# Antibody Fv variants against ferrous iron transport protein A

The binder covered a surface of ferrous iron transport protein A from Bacillota where the largely nonpolar N-terminal segment lay beside a short C-terminal helix and loops bearing lysines and leucines. All structures and binding effects described here were computed, and however plausible, none was measured.

Target sequence: MPLPIAPAGEELTVKKVLLDDKNKRHFENLGITIGSKITVVSQVGGNVILKVREGRLALDRTQAMKILV

Starting Fv: VH: QVQLQQSGPRLVRPSQTLSLTCAISGDSVTSRSKAWNWIRQSPSRGLEWLGYTYLQSRWLNDYAVSVKSRITVNPDTSRNQFTLQLNSVTPEDTALYYCARNNEDFVFAYWGQGTLVTVSS VL: QSALTQPASVSGSPGQSITISCTGTSSDVKDMDFASWYQQHPDKAPKVLLYYVDERASGVSSRFSGSKSGNTASLTISGLQAEDQADYHCSSLDTNGRWVFGGGTKLTVL

This is the structural model for those sequences.
Amino acid sequence: MPLPIAPAGEELTVKKVLLDDKNKRHFENLGITIGSKITVVSQVGGNVILKVREGRLALDRTQAMKILV
Amino acid sequence: QVQLQQSGPRLVRPSQTLSLTCAISGDSVTSRSKAWNWIRQSPSRGLEWLGYTYLQSRWLNDYAVSVKSRITVNPDTSRNQFTLQLNSVTPEDTALYYCARNNEDFVFAYWGQGTLVTVSS
Amino acid sequence: QSALTQPASVSGSPGQSITISCTGTSSDVKDMDFASWYQQHPDKAPKVLLYYVDERASGVSSRFSGSKSGNTASLTISGLQAEDQADYHCSSLDTNGRWVFGGGTKLTVL
């Protein structure tokens, strides 16, 4: 399912990333690849706040929709 | 193999509630990470996704904006089925109604046989 | 108005190739990476052919292929056969993760 519609607070495993090569490399640099463990912390406005490893990051909801868990 | 079998009335009067049932075999409605959907089809609007229910840590729902105020989709775990309730129907709700389950890629891989519902006085 | 626009009909002869387009026409469907295609024969439920633009569903012939360019996804059917005569529906997700469908395309094999 797309990341923004998955339950918050649960550790999720990235199954697929539906992005062009430029954006895919950008997410890889942030630690988001197939097999990554991520947790949705909150959704505020048009942003999805998530925990990746020891850090937090914000994704635009449109970008986050392309991460399948 | 997964099969979806629909049942429900074929004629509903305006202002009443449309109720349909989708019985599941070869799977469980409580299977996690699978959404149980309703989709309808009419000549004027084509295919239209209406909403789903699915089980994660709890039962979750989402609905199309066009019907959100009138729709409920519920699981029935004791009978291994799920239901559609659409309140306050009008003739514009006349359509062929399908139940469907998504697969792990979030696409509609399994469909019921369809139920043609006419809303008319 | 529909968020996805398809031609109402297309036609082709056996052995030819045809292409059906699906264009996002609203700000709610800006990115066609979720483009999916369904085949529907008369009195049958839709059957998924393609998803994520070009991924074939299990058991679907390689004669069915998909692509996208900008805000338009395309289904191509090569080596047309009589049994390909059906309705074809495209779909995608809106920015809220809700499914939207095109109006459908009737394919006639002459």

H: and L: mark the binder's heavy and light chains, each numbered sequentially, and target residues carry no prefix. Each round was compared with the baseline, the best design up to that point.

## The light-chain loops and the surface around Leu18

In round 1, the H:Phe106Ile + L:Tyr52Leu variant was predicted to bind about as well as the starting design. In CDR-H3, H:Phe106 had rested against Met1, Pro2 and Ile5, whereas isoleucine met Leu68. In CDR-L2, L:Tyr52 had covered Lys16, Leu18 and Leu68, of which leucine kept only Leu18. Elsewhere, L:Leu93 reached Pro2 and L:Phe34 left Met65. The nonpolar contacts appeared to be redistributed without net benefit.

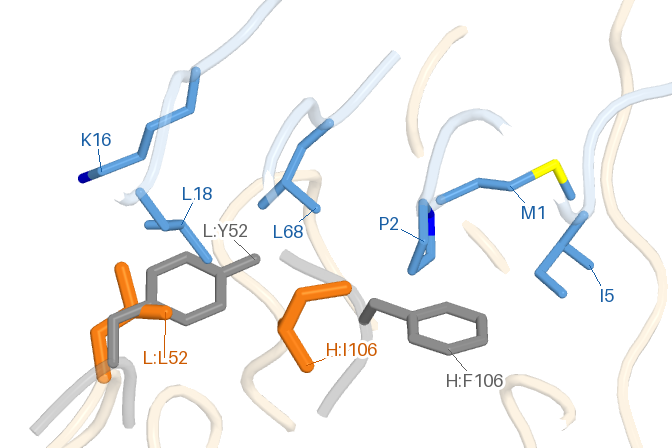
H:Phe106Ile + L:Tyr52Leu, with old side chains in gray, new ones in orange, and target residues Met1, Pro2, Ile5, Lys16, Leu18 and Leu68 in blue. Dashes in these pictures mark polar contacts in a single prediction; only those that persist from model to model count as bonds in the text.

Round 2, L:Asp33Leu in CDR-L1, brought no predicted change from the baseline. A salt bridge to Lys66 gave way to packing against Leu18, and the binder shifted. H:Ser33 met Met1, H:Tyr52 hydrogen-bonded to Arg61, and H:Tyr54 moved from Met1 to Ile5, while H:Phe106 left Met1 and L:Tyr52 left Leu18. These gains and losses may have cancelled.

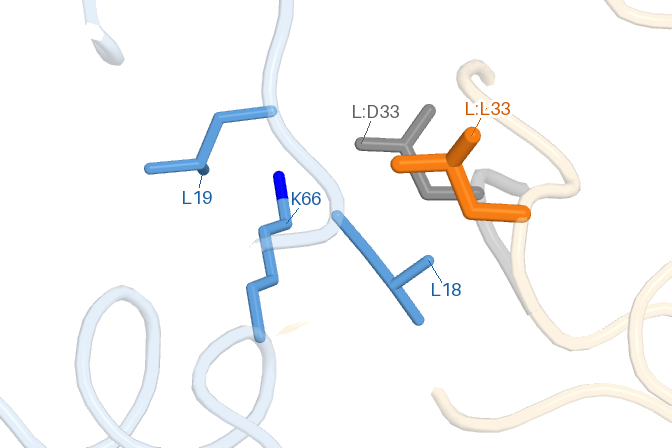
L:Asp33Leu with Leu18, Leu19 and Lys66.

With L:Asp33Ile in round 3, the binder was expected to rank alongside the baseline. Isoleucine gave up the Lys66 salt bridge and found no lasting contact in exchange, suggesting that the bridge contributed little, as is common for ion pairs exposed to water.

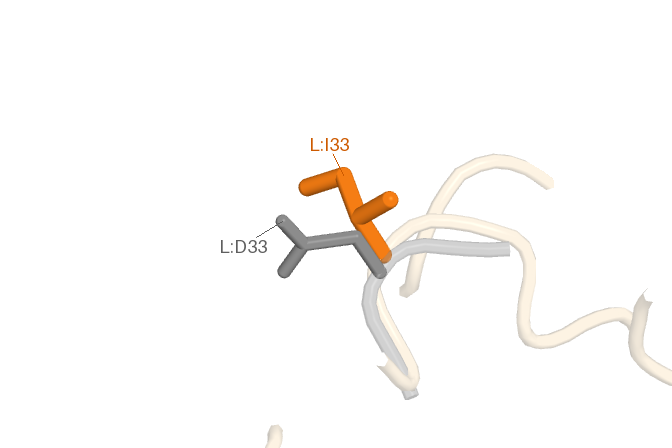
L:Asp33Ile, with the old binder superimposed on the new pose.

In round 4, the L:Asp33Trp variant had about the same modelled binding as the baseline. Like leucine, the indole traded the Lys66 bridge for Leu18, and the binder moved with the same heavy-chain rearrangement. The backbone hydrogen bond from L:Thr95 to Arg61 was also lost. A larger nonpolar surface thus offered no evident advantage.

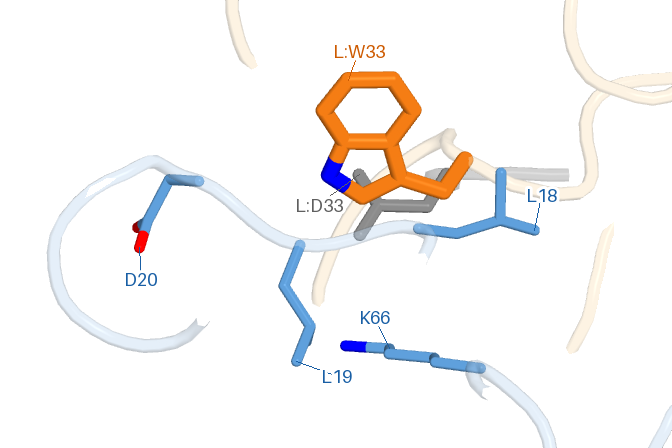
L:Asp33Trp with Leu18, Leu19, Asp20 and Lys66.

Round 5, L:Tyr52Lys, was a predicted regression from the baseline. Tyrosine had lain across Lys16, Leu18 and Leu68, but the lysine variant could not be placed reliably on the target. Since leucine had been tolerated in round 1, a positive charge near Lys16 and the leucines was a likelier cause than loss of the ring.

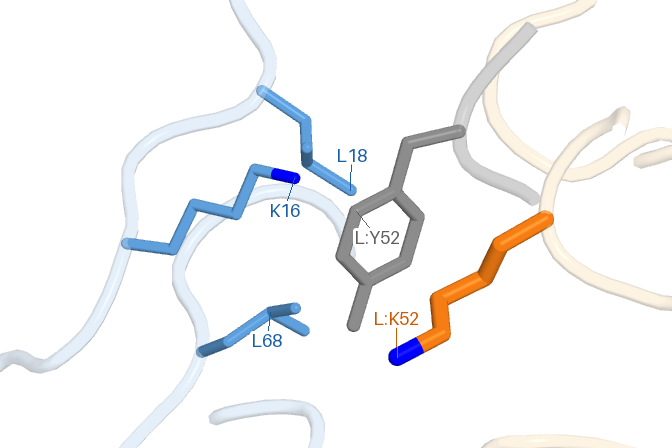
L:Tyr52Lys with Lys16, Leu18 and Leu68.

With L:Glu55Gly in round 6, the binder ranked level with the baseline in predicted binding. Removing this CDR-L2 side chain abolished a salt bridge to Lys16, and a shift in pose brought L:Phe34 against Leu68. Either the bridge mattered little or the new packing compensated.

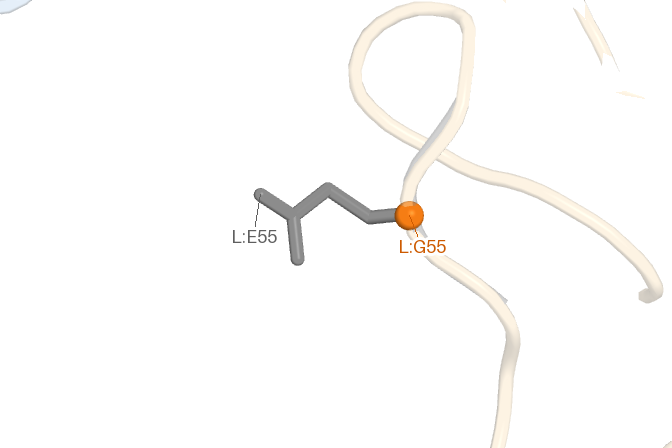
L:Glu55Gly, with the old binder superimposed on the new pose.

In round 7, the L:Asp33Phe variant was computed to bind about as well as the baseline. The ring lay against Leu18 and Lys66 in place of the salt bridge. As the binder shifted, H:Ser33 met Met1, H:Tyr54 moved from Met1 to Ile5, and H:Gln56 hydrogen-bonded to the Ala6 backbone, but L:Thr95 lost its bond to Arg61.

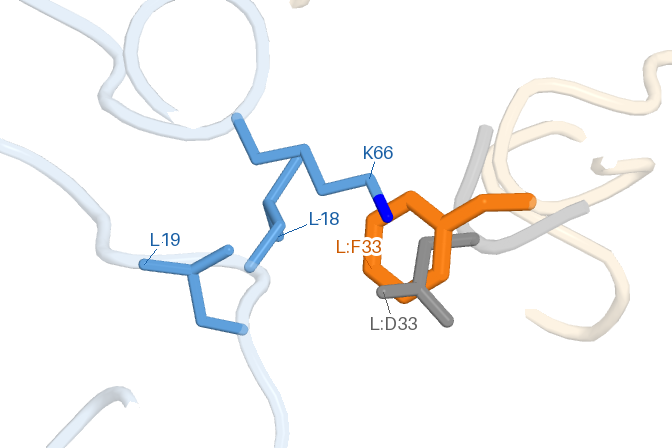
L:Asp33Phe with Leu18, Leu19 and Lys66.

Round 8, H:Tyr52Trp + L:Asp33Asn, left predicted binding essentially unchanged. In CDR-H2, tryptophan settled against Met1, where tyrosine had only grazed Ile5. The neutral asparagine merely brushed Leu18 and Lys66 and could not form the salt bridge. The individual effects were not separated, and the starting design remained the baseline.

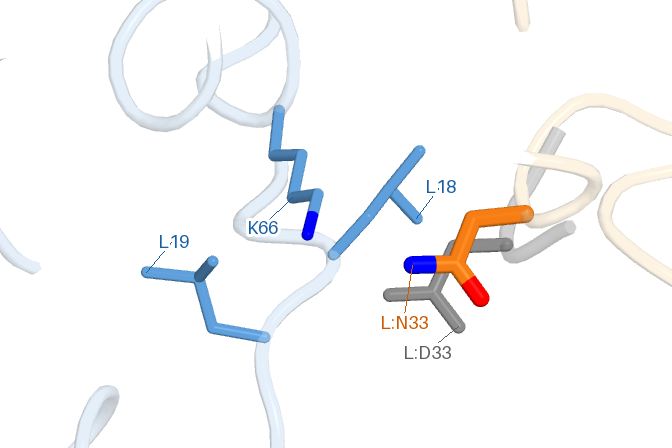
L:Asp33Asn with Leu18, Leu19 and Lys66.

## CDR-H2 and the N-terminal segment

With H:Leu55Tyr in round 9, the binder was predicted to rank above the baseline, and the edit was carried forward. Neither side chain touched the target consistently, so direct contacts did not explain the gain. An effect on the conformation of CDR-H2 was one possibility.

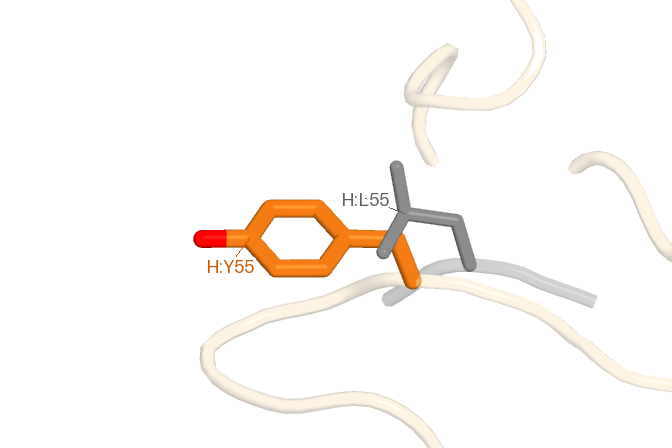
H:Leu55Tyr, with no target residue near enough to be drawn.

In round 10, the H:Tyr54Asn variant was predicted to bind worse than the new baseline. There, H:Tyr54 lay against Met1 and hydrogen-bonded to the Ile5 backbone. Asparagine kept the Met1 contact but lost the bond, probably for lack of reach, and H:Phe106 also parted from Ile5.

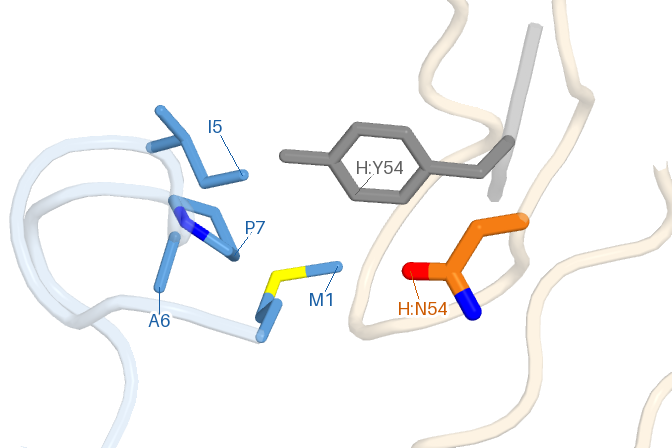
H:Tyr54Asn with Met1, Ile5, Ala6 and Pro7.

Round 11, H:Trp59Phe + L:Asp33Leu, was a step down in computed binding. Neither aromatic residue at H:59 held a contact with the target, and the leucine lay against Lys66 without the charge pairing. Because L:Asp33Leu alone had been neutral, H:Trp59 may have supported the loop, although the baseline had changed since that comparison.

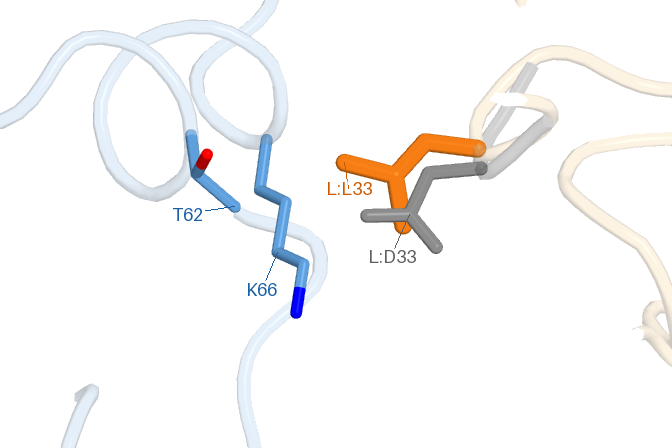
L:Asp33Leu with Thr62 and Lys66, the old binder superimposed on the new pose.

With H:Tyr54Glu in round 12, the binder fell far below the baseline in predicted binding. No dependable pose emerged to compare with tyrosine's contacts at Met1 and Ile5. Like asparagine, glutamate lacked the ring and its reach, and its charge presumably suited this nonpolar segment even less.

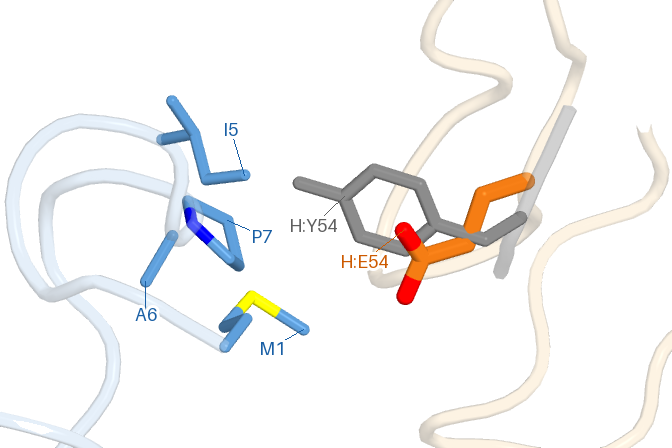
H:Tyr54Glu with Met1, Ile5, Ala6 and Pro7.

## CDR-H1 and CDR-L3

In round 13, the H:Ser33Phe variant was predicted to bind better and became the baseline. The CDR-H1 serine had made no persistent contact, whereas phenylalanine reached Met1, Leu12 and Val69. H:Gln56 also gained a hydrogen bond to Glu10, and L:Phe34 met Leu68. The ring probably helped by covering nonpolar surface where the target's termini came together.

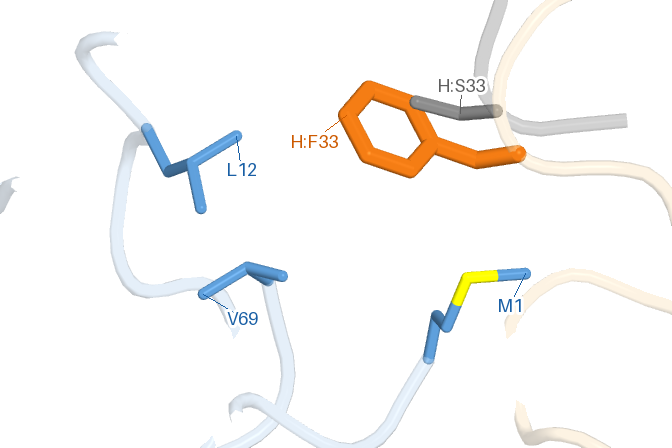
H:Ser33Phe with Met1, Leu12 and Val69.

Round 14, H:Ala35Val + L:Gly97Val, was a predicted improvement on the baseline, and both edits were kept. In CDR-L3, glycine had only skimmed Ile5 and Met65, while valine fitted against both and against Pro2. In CDR-H1, H:Val35 lightly touched Met1, where alanine had had no stable contact. H:Phe33 gained Pro7, and H:Gln56 met Ala6 and hydrogen-bonded to the Ile5 backbone. Meanwhile, H:Tyr54 left Met1, and H:Gln56 and H:Ser57 lost hydrogen bonds to Glu10. Added nonpolar packing plausibly explained the gain, but neither edit was tested alone.

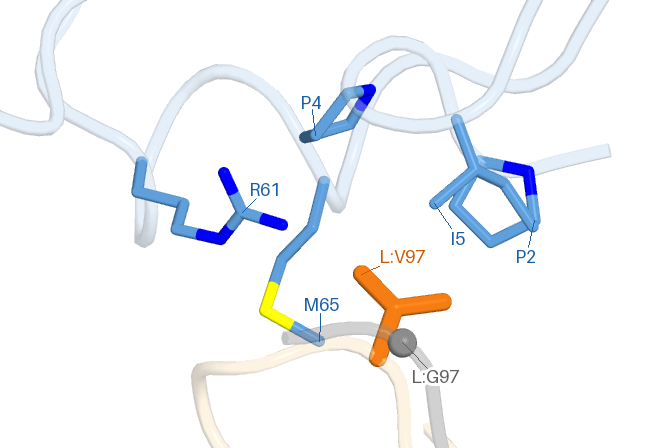
L:Gly97Val with Pro2, Pro4, Ile5, Arg61 and Met65.

## CDR-H3 and CDR-L1

With H:Asp105Tyr in round 15, the binder was expected to rank alongside the baseline, which was retained. Neither residue at this CDR-H3 position engaged the target steadily, which may explain why a marked change in size and charge had so little effect.

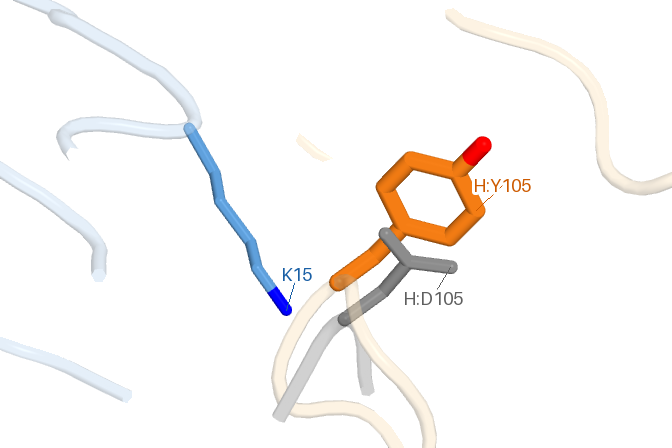
H:Asp105Tyr with Lys15.

In round 16, the L:Phe34Tyr variant was modelled as binding about as well as the baseline and was not kept. The CDR-L1 phenylalanine had contacted Leu18, Met65, Lys66 and Leu68. Tyrosine exchanged Lys66 for Pro2 and added a hydrogen bond to the Met65 backbone, which perhaps only repaid the cost of stripping water from its hydroxyl.

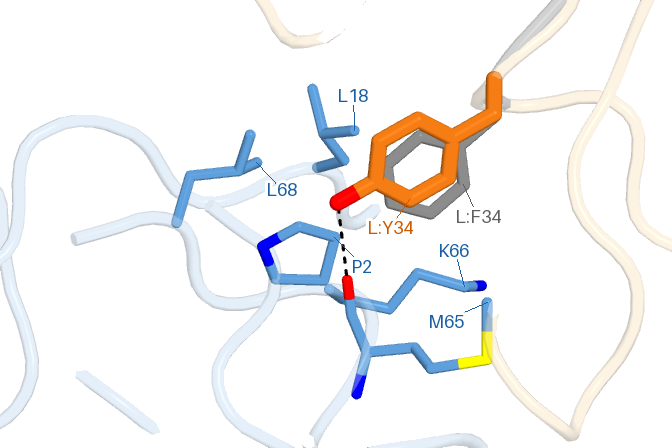
L:Phe34Tyr with Pro2, Leu18, Met65, Lys66 and Leu68.

## The interface as a whole

The best design carried H:Ser33Phe + H:Ala35Val + H:Leu55Tyr + L:Gly97Val. It was predicted to bind far better than the starting Fv, and its interface was modelled with confidence.

Final Fv: VH: QVQLQQSGPRLVRPSQTLSLTCAISGDSVTSRFKVWNWIRQSPSRGLEWLGYTYYQSRWLNDYAVSVKSRITVNPDTSRNQFTLQLNSVTPEDTALYYCARNNEDFVFAYWGQGTLVTVSS VL: QSALTQPASVSGSPGQSITISCTGTSSDVKDMDFASWYQQHPDKAPKVLLYYVDERASGVSSRFSGSKSGNTASLTISGLQAEDQADYHCSSLDTNVRWVFGGGTKLTVL

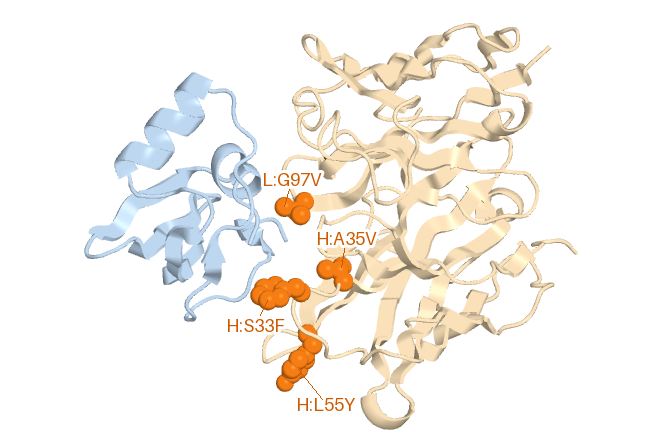
The final complex, with the target in pale blue, the binder in pale orange, and side chains that differ from the start as orange spheres.

The predictions favored nonpolar side chains over the target's N-terminal segment and Met65: H:Phe33 on Met1, Pro7 and Leu12, H:Phe106 on Met1, Pro2 and Ile5, and L:Val97 with L:Leu93 at Met65. The rings of L:Phe34 and L:Tyr52 covered Leu18 and Leu68. Polar contacts completed the site, with hydrogen bonds from H:Gln56 to the Ile5 backbone and from the L:Thr95 backbone to Arg61. Salt bridges joined H:Arg32 to Glu10, L:Asp31 and L:Asp33 to Lys66, and L:Glu55 to Lys16, although L:Asp33 and L:Glu55 were each replaceable in the starting design.

In CDR-H2, the predictions favored tyrosine at both H:54 and H:55, even though neither was a main contact in the final complex. Extra bulk at L:33 or H:105 brought no computed benefit. The changes to avoid were lysine at L:52, the combination H:Trp59Phe + L:Asp33Leu, and a shorter polar residue at H:54, above all glutamate.